Scientist: The target is the lysozyme inhibitor LprI-like N-terminal domain-containing protein from Enterobacterales.

Target sequence: MAQQNPIDQQLNQYLNKESSTAGMSQCYSTANKAWDKEMNAQYSQLMKKLTGEPKDKLRNAQRAWLAYRDSWTDASRSYFLSSQGSMAALSVGAQGVSLVRNQALMLQSTKAVAPIPMIVDKWER

Starting nanobody, numbered sequentially: QVQLQESGGGLVQAGGSLRLSCAASGSTLSINIAGWYRQAPGKQREFVAISNKAYANYAGSVKGRFTISRDNAKNTVYLQMNSLEPEDTAVYYCNVIMLSDEYWGQGTQVTVSA

The two are predicted to dock like this:
Amino acid sequence: MAQQNPIDQQLNQYLNKESSTAGMSQCYSTANKAWDKEMNAQYSQLMKKLTGEPKDKLRNAQRAWLAYRDSWTDASRSYFLSSQGSMAALSVGAQGVSLVRNQALMLQSTKAVAPIPMIVDKWER
Amino acid sequence: QVQLQESGGGLVQAGGSLRLSCAASGSTLSINIAGWYRQAPGKQREFVAISNKAYANYAGSVKGRFTISRDNAKNTVYLQMNSLEPEDTAVYYCNVIMLSDEYWGQGTQVTVSA
Repeated sequence: MAQQNPIDQQLNQYLNKESSTAGMSQCYSTANKAWDKEMNAQYSQLMKKLTGEPKDKLRNAQRAWLAYRDSWTDASRSYFLSSQGSMAALSVGAQGVSLVRNQALMLQSTKAVAPIPMIVDKWER
Repeated sequence: QVQLQESGGGLVQAGGSLRLSCAASGSTLSINIAGWYRQAPGKQREFVAISNKAYANYAGSVKGRFTISRDNAKNTVYLQMNSLEPEDTAVYYCNVIMLSDEYWGQGTQVTVSA
């Protein structure tokens, strides 16, 4: 399943070619940026399908998720740095990709079952 | 669903050796990052070792005595533990990252008697 998405395929290809900690960390950073763009695209598309209360609640949920992601990243950086030394960047990087990928897929799955509204709203995040 | 199965723990006298294994199943993806952690009774889980394909890093207390290794064909990670001391007594946990997702084993007990 993970190998079907182009972002996952690219990350896998990059990681297979990287042996250094710095190189692998960059692989995760690149994947994080790609998944962030995908998450925003899925969020925007789902927001266009919604109006009224459901739209407002999704906006609030996504904002809360962004705050959660930032707080979790701070916590995991602190924990991994204290235990793993210089390799902490890999664990933080991988976990960061997992968080944003899972949110993007959640939005994608939700969009697939939501009806298309007659009025298309502006893109919001 | 990815599952990790640790094995190789047990009771050993001080100065002895053990080799822990951690086999990943339920995925065709390779292990990118692998690690071992341990938790003694009443203590927090602590870092033991971590590796990628080229480098490994160890907790200071185990460096020179423990070696992390892997068999990528079997999706299995190992921890060779030599010159074991009573202070090494703990439940040992395998940790792997496959692509971007992190997985933990359920742990295997290592007991080192004086």

Colleague: None of these binders has been made or tested; structures and binding effects alike are predictions.

Scientist: Should Ile33Leu, in CDR1, go into affinity maturation?

Colleague: No, it is predicted to undermine binding. Ile33 rests against the target's Met24, Tyr28 and Leu90, whereas the leucine variant cannot be placed reliably. Both side chains are hydrophobic, so this patch may depend on isoleucine's branching close to the backbone.

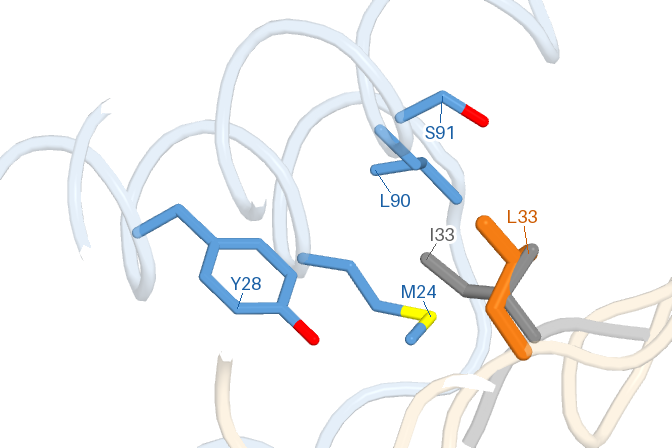
Ile33Leu near Met24, Tyr28 and Leu90, with the old side chain gray, the new one orange and target residues blue. The close-ups each come from a single predicted structure, whose polar contacts are dashed; the text counts only contacts that most of the models share.

Scientist: Is binding preserved, improved or reduced after Leu99Phe, in CDR3?

Colleague: Reduced, by prediction. Leu99 lies against the target's Asp8, Leu11 and Asn12, and its backbone hydrogen-bonds to Tyr28. With phenylalanine, no convincing binding mode emerges, perhaps because the rigid ring is too bulky there.

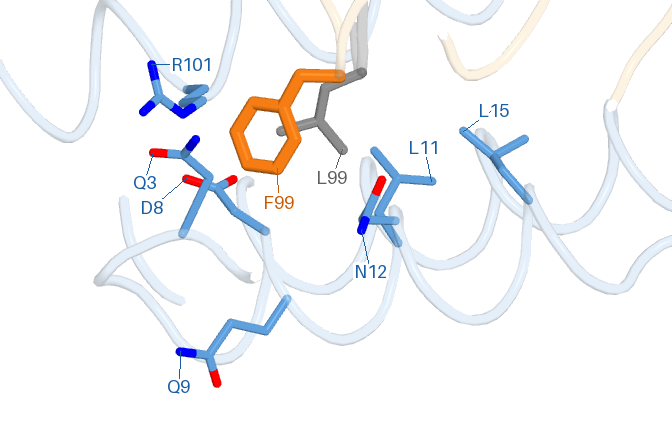
Leu99Phe with the target's Asp8, Leu11, Asn12 and Leu15.

Scientist: Could Ser100Thr, next door, boost affinity?

Colleague: Yes, it is expected to, and this variant becomes the reference. Serine touches the target's Val97; threonine also reaches Ser98, plausibly helped by its extra methyl group. Elsewhere, binder Asn32 gains a hydrogen bond to target Asn16, while binder Ile97 leaves target Ala94 and binder Asp101 loses its bond to Ser98.

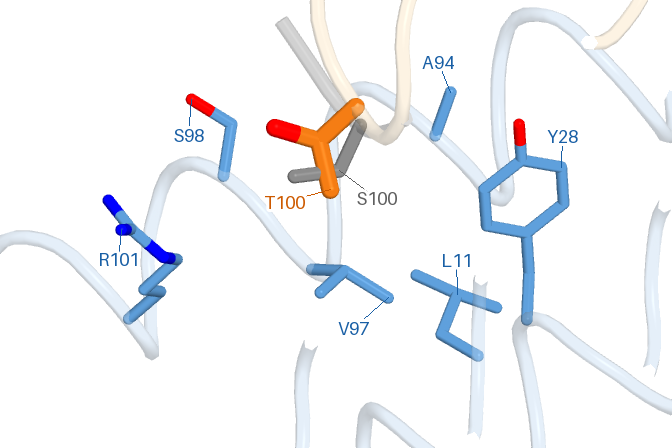
Ser100Thr with the target's Val97, Ser98 and Arg101.

Scientist: How would you rate Glu102Ser, also in CDR3: positive, negative or null?

Colleague: Negative for predicted affinity. Glu102 hydrogen-bonds to the target's Ser91, but serine, probably too short, makes no lasting contact. The Asn32 bond to target Asn16 also disappears. Binder Ile97 regains target Ala94 and Thr100 bonds to target Arg101, apparently without compensating.

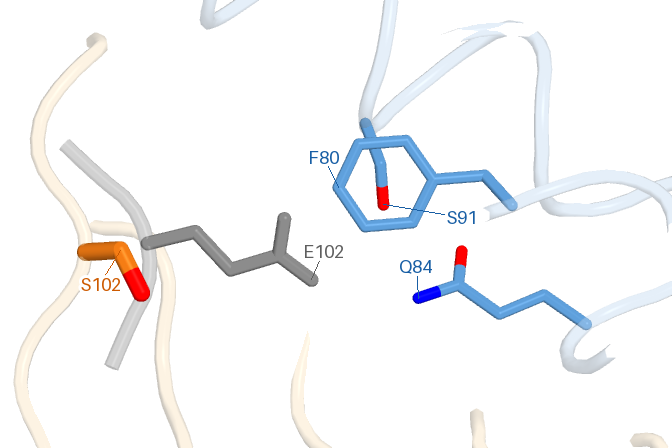
Glu102Ser with the target's Phe80, Gln84 and Ser91.

Scientist: Is the variant with Leu29Gln and Asn32Gln in CDR1, plus Lys53Gln in CDR2, worse than the reference?

Colleague: Yes, its computed binding is worse. Position 29 gives up the target's Gln3 and only grazes Gln4. Asn32 hydrogen-bonds to target Asn12 and Asn16; the longer glutamine keeps only the Asn12 bond, though it still touches Leu15. Position 53 stays against Asn16. The CDR1 losses may matter, but no single mutation can be blamed.

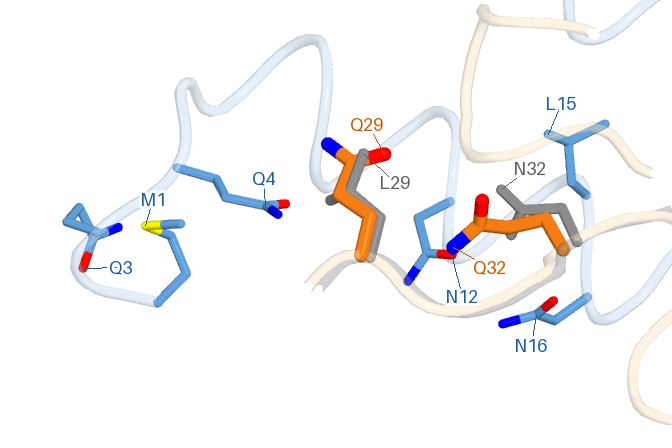
Asn32Gln and Leu29Gln with the target's Gln3, Gln4, Asn12 and Asn16.

Scientist: Should Lys53Arg go forward?

Colleague: No, modelled binding weakens. Arginine keeps lysine's positive charge and its contact with the target's Asn16, and adds a hydrogen bond there. Framework Tyr37 also gains packing with target Gln84. These contacts do not explain the decline.

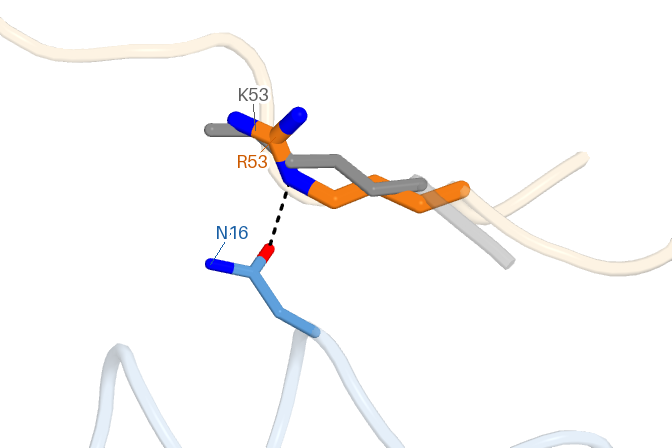
Lys53Arg beside the target's Asn16.

Scientist: What happens to binding with Thr28Ser in CDR1, Tyr55Gln in CDR2 and Glu102Arg together?

Colleague: It is predicted to be preserved, and the reference stays. Neither residue at binder position 28 holds the target. Position 55 trades packing on target Glu18 and Ser19 for a hydrogen bond to Thr21, while Arg102 keeps the Ser91 bond and reaches Phe80.

The nanobody also shifts. Its Tyr37, Phe47 and Ile50 gain contacts at target Ser83 and Gln84, but Asn32 loses both hydrogen bonds and Ile33 leaves target Met24. Gains and losses seem to cancel.

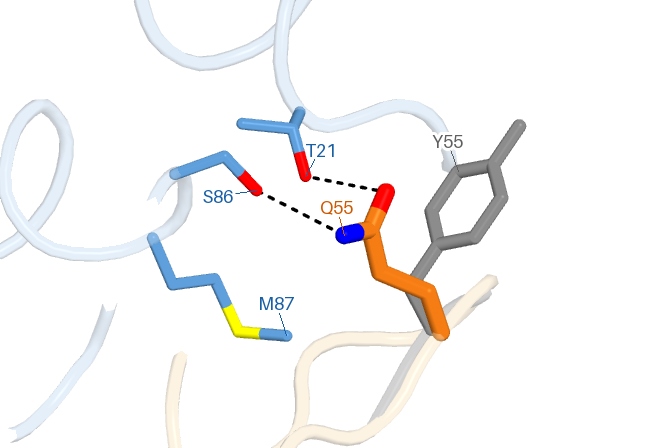
Tyr55Gln with the target's Thr21, Ser86 and Met87, the old binder laid onto the new pose.

Scientist: Could Ala54Arg, in CDR2, strengthen binding?

Colleague: No, computed binding stays level. Alanine only brushes the target's Asn16, and the longer arginine settles against it. That contact alone seems to add little, so the reference is unchanged.

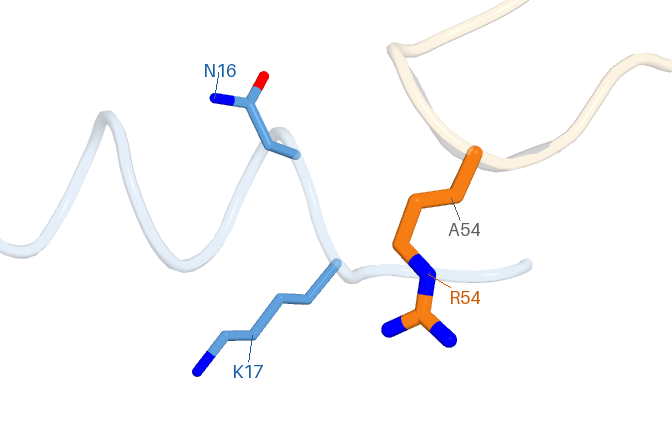
Ala54Arg with the target's Asn16 and Lys17.

Scientist: How does Lys53Pro rate?

Colleague: Null for predicted affinity, so the reference stands. Proline exchanges lysine's contact with target Asn16 for Ser19 and Met24. The nanobody shifts and makes the same trade as before, gaining at target Ser83 and Gln84 while losing Asn32's hydrogen bonds and Ile33's contact with Met24.

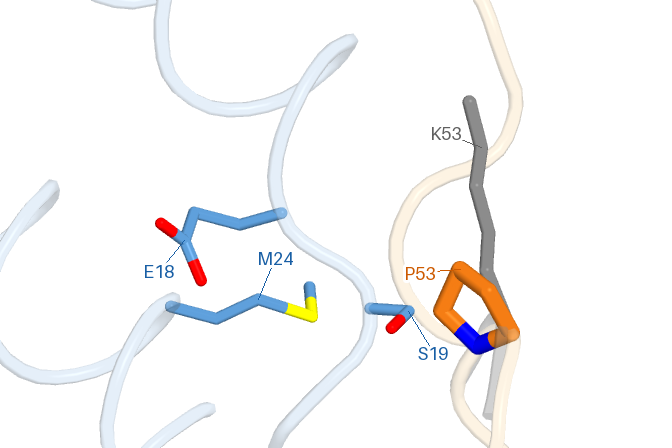
Lys53Pro with the target's Glu18, Ser19 and Met24, the old binder laid onto the new pose.

Scientist: Is the combination of Lys53Pro, Ala54Arg and Glu102Val worse than the reference?

Colleague: No, it is predicted to bind far better, and all three carry forward in the new reference. Pro53 stays against target Asn16, Arg54 lies along Lys17, and Val102 packs against Ser91 where glutamate made a hydrogen bond. Binder Tyr55 leaves target Glu18 and spreads over Ser20, Thr21 and Met24.

The first two mutations are each neutral alone and valine is untested alone, so the gain could come from valine or from cooperation. Proline restricts the backbone and may help seat CDR2.

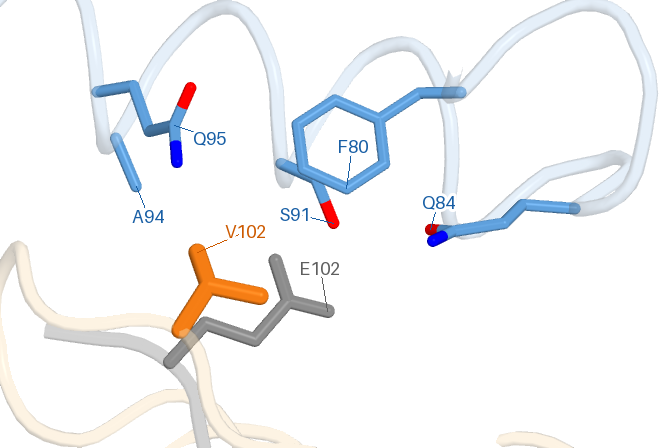
Glu102Val with the target's Phe80, Gln84 and Ser91.

Scientist: Should Ala34Ser, in CDR1, join them?

Colleague: It is optional, since modelled binding is unaffected, and the reference keeps alanine. Both small side chains just skim the target's Met87, so the added hydroxyl appears to offer nothing.

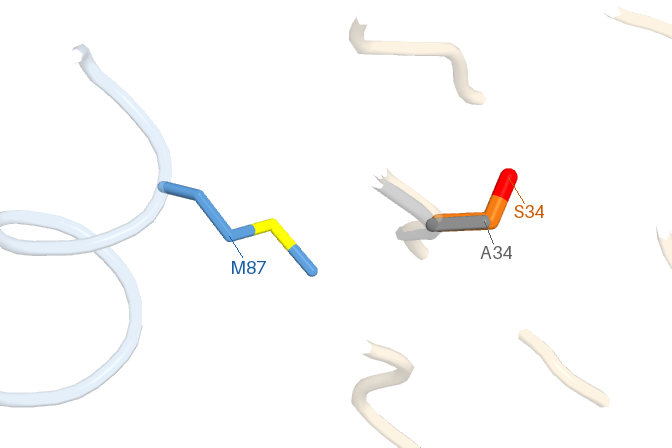
Ala34Ser beside the target's Met87.

Scientist: Does Tyr55Leu preserve, improve or reduce binding?

Colleague: It is expected to preserve it, and tyrosine stays. Tyr55 covers the target's Ser19, Ser20, Thr21 and Met24; leucine keeps only the serines. Binder Arg54 picks up target Glu18, while Leu29 loses target Gln3. A smaller hydrophobic side chain seems adequate here.

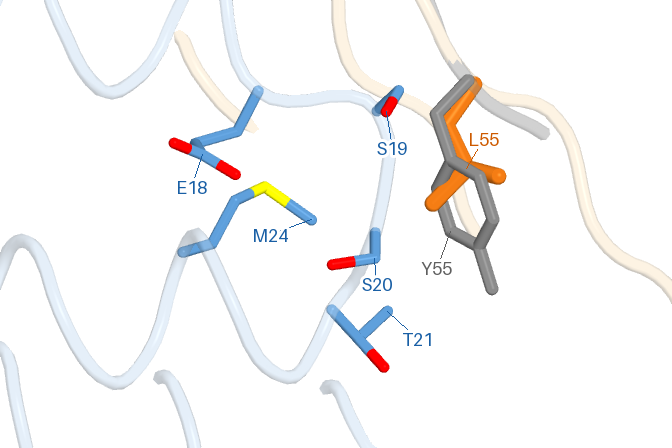
Tyr55Leu with the target's Ser19, Ser20, Thr21 and Met24.

Scientist: Could Arg54Phe raise affinity?

Colleague: No, predicted binding falls sharply. Arg54 rests on the target's Lys17, but the phenylalanine variant has no dependable pose. Since alanine is tolerated in earlier designs, a bulky hydrophobic ring suiting this polar edge poorly is a likelier explanation than the lost charge alone.

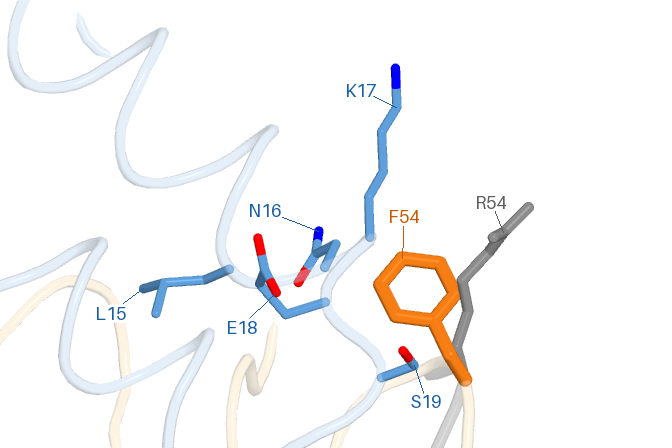
Arg54Phe with the target's Asn16, Lys17 and Glu18, the variant laid onto the earlier design's pose.

Scientist: What is your rating for Leu29Lys?

Colleague: Null, by prediction, so leucine remains. Leu29 touches the target's Gln3, whereas lysine finds no stable partner. That contact near the target's N-terminus apparently contributes little.

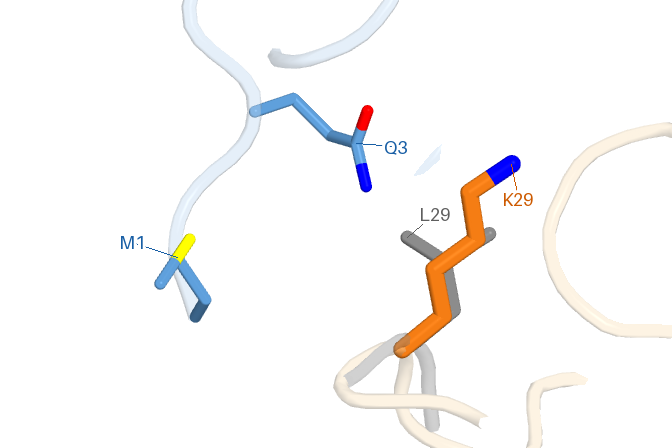
Leu29Lys with the target's Met1 and Gln3.

Scientist: Does Tyr55Asn bind worse than the reference?

Colleague: Yes, it is predicted to. Asparagine keeps target Ser19 and hydrogen-bonds to the Glu18 backbone, but abandons Ser20, Thr21 and Met24. With leucine tolerated, and glutamine too in an earlier combination, asparagine may be too small and polar to cover this surface.

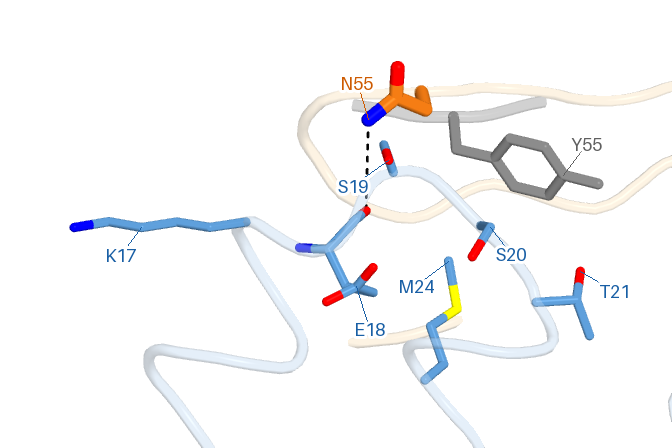
Tyr55Asn with the target's Glu18, Ser19, Ser20, Thr21 and Met24.

Scientist: Should Leu29Trp go into affinity maturation?

Colleague: Yes, it boosts computed binding and becomes the reference. Where leucine touches only target Gln3, tryptophan spans Gln4 and the helical Asp8, Gln9 and Asn12. Its broad, flat ring probably supplies packing that neither leucine nor lysine achieves, even though these partners are polar.

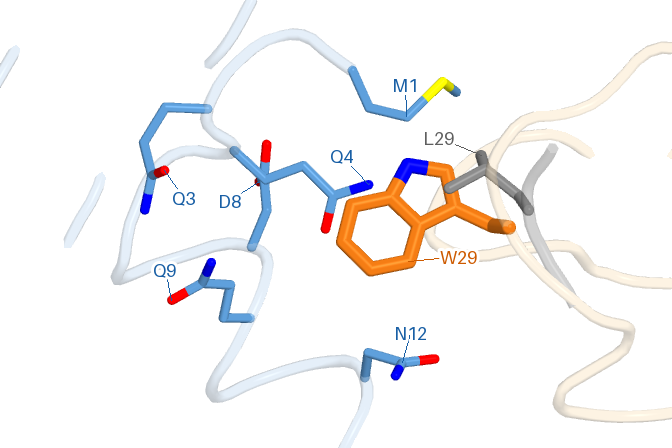
Leu29Trp with the target's Gln4, Asp8, Gln9 and Asn12.

Scientist: How does binding fare with Asn32Arg, Pro53Phe and Arg54Asn together?

Colleague: It is greatly reduced in the predictions. Arg32 keeps the hydrogen bond to target Asn12 but loses the one to Asn16, along with the Leu15 contact. Phe53 no longer holds the target, and Asn54 swaps packing on Lys17 for hydrogen bonds to the backbone of target Lys17 and Glu18. Binder Tyr55 also loses target Thr21. The three mutations' individual effects cannot be separated.

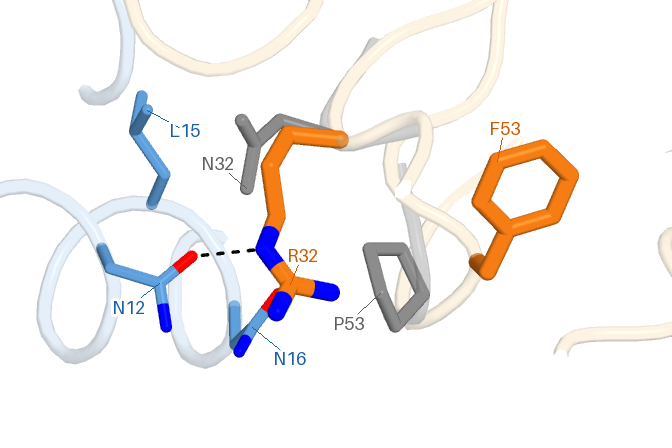
Asn32Arg and Pro53Phe with the target's Asn12, Leu15 and Asn16.

Scientist: Could Pro53Thr improve binding?

Colleague: No, it is predicted to weaken it greatly. Threonine still touches target Asn16 and adds a hydrogen bond to its backbone. However, binder Tyr55 slips from target Ser20 and Thr21 toward Glu18, and Val102 loses target Phe80. Proline, though neutral when introduced alone, may hold CDR2 in a shape this design relies on.

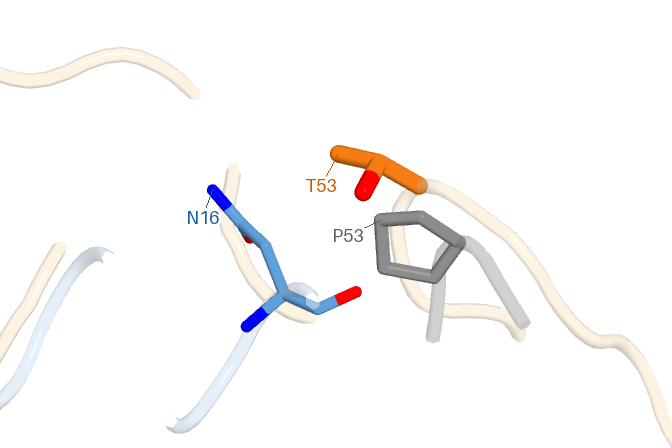
Pro53Thr beside the target's Asn16.

Scientist: Which design is best overall?

Colleague: The one carrying Leu29Trp, Lys53Pro, Ala54Arg, Ser100Thr and Glu102Val. It is predicted to bind far better than the starting nanobody, with a confidently modelled interface.

Final sequence: QVQLQESGGGLVQAGGSLRLSCAASGSTWSINIAGWYRQAPGKQREFVAISNPRYANYAGSVKGRFTISRDNAKNTVYLQMNSLEPEDTAVYYCNVIMLTDVYWGQGTQVTVSA

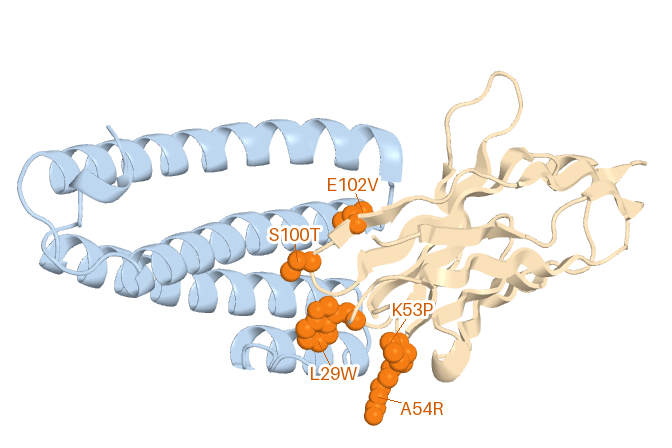
The final complex, with the target pale blue, the binder pale orange and side chains that differ from the start as orange spheres.

Scientist: So what does this target want from a binder?

Colleague: The predictions favor closely fitted packing on its helices. Binder Ile33 sits on target Met24, Tyr28, Met87 and Leu90, and Leu99 on Asp8, Leu11 and Asn12. Binder Tyr37, Ile50 and Ile97 also converge on Met87, although those positions are not varied.

Around that core, they favor a broad aromatic at binder position 29, asparagine at 32 bonding to target Asn12 and Asn16, and threonine at 100 against target Val97 and Ser98. Pro53, Arg54 and Val102 are favored as a set, with tyrosine or leucine at 55 covering target Ser19 and Ser20.

They disfavor leucine at 33, phenylalanine at 54 or 99, asparagine at 55, serine at 102, and arginine or threonine at 53. An added hydrogen bond is not enough to justify a mutation here, since several variants gain one and are still predicted to bind worse.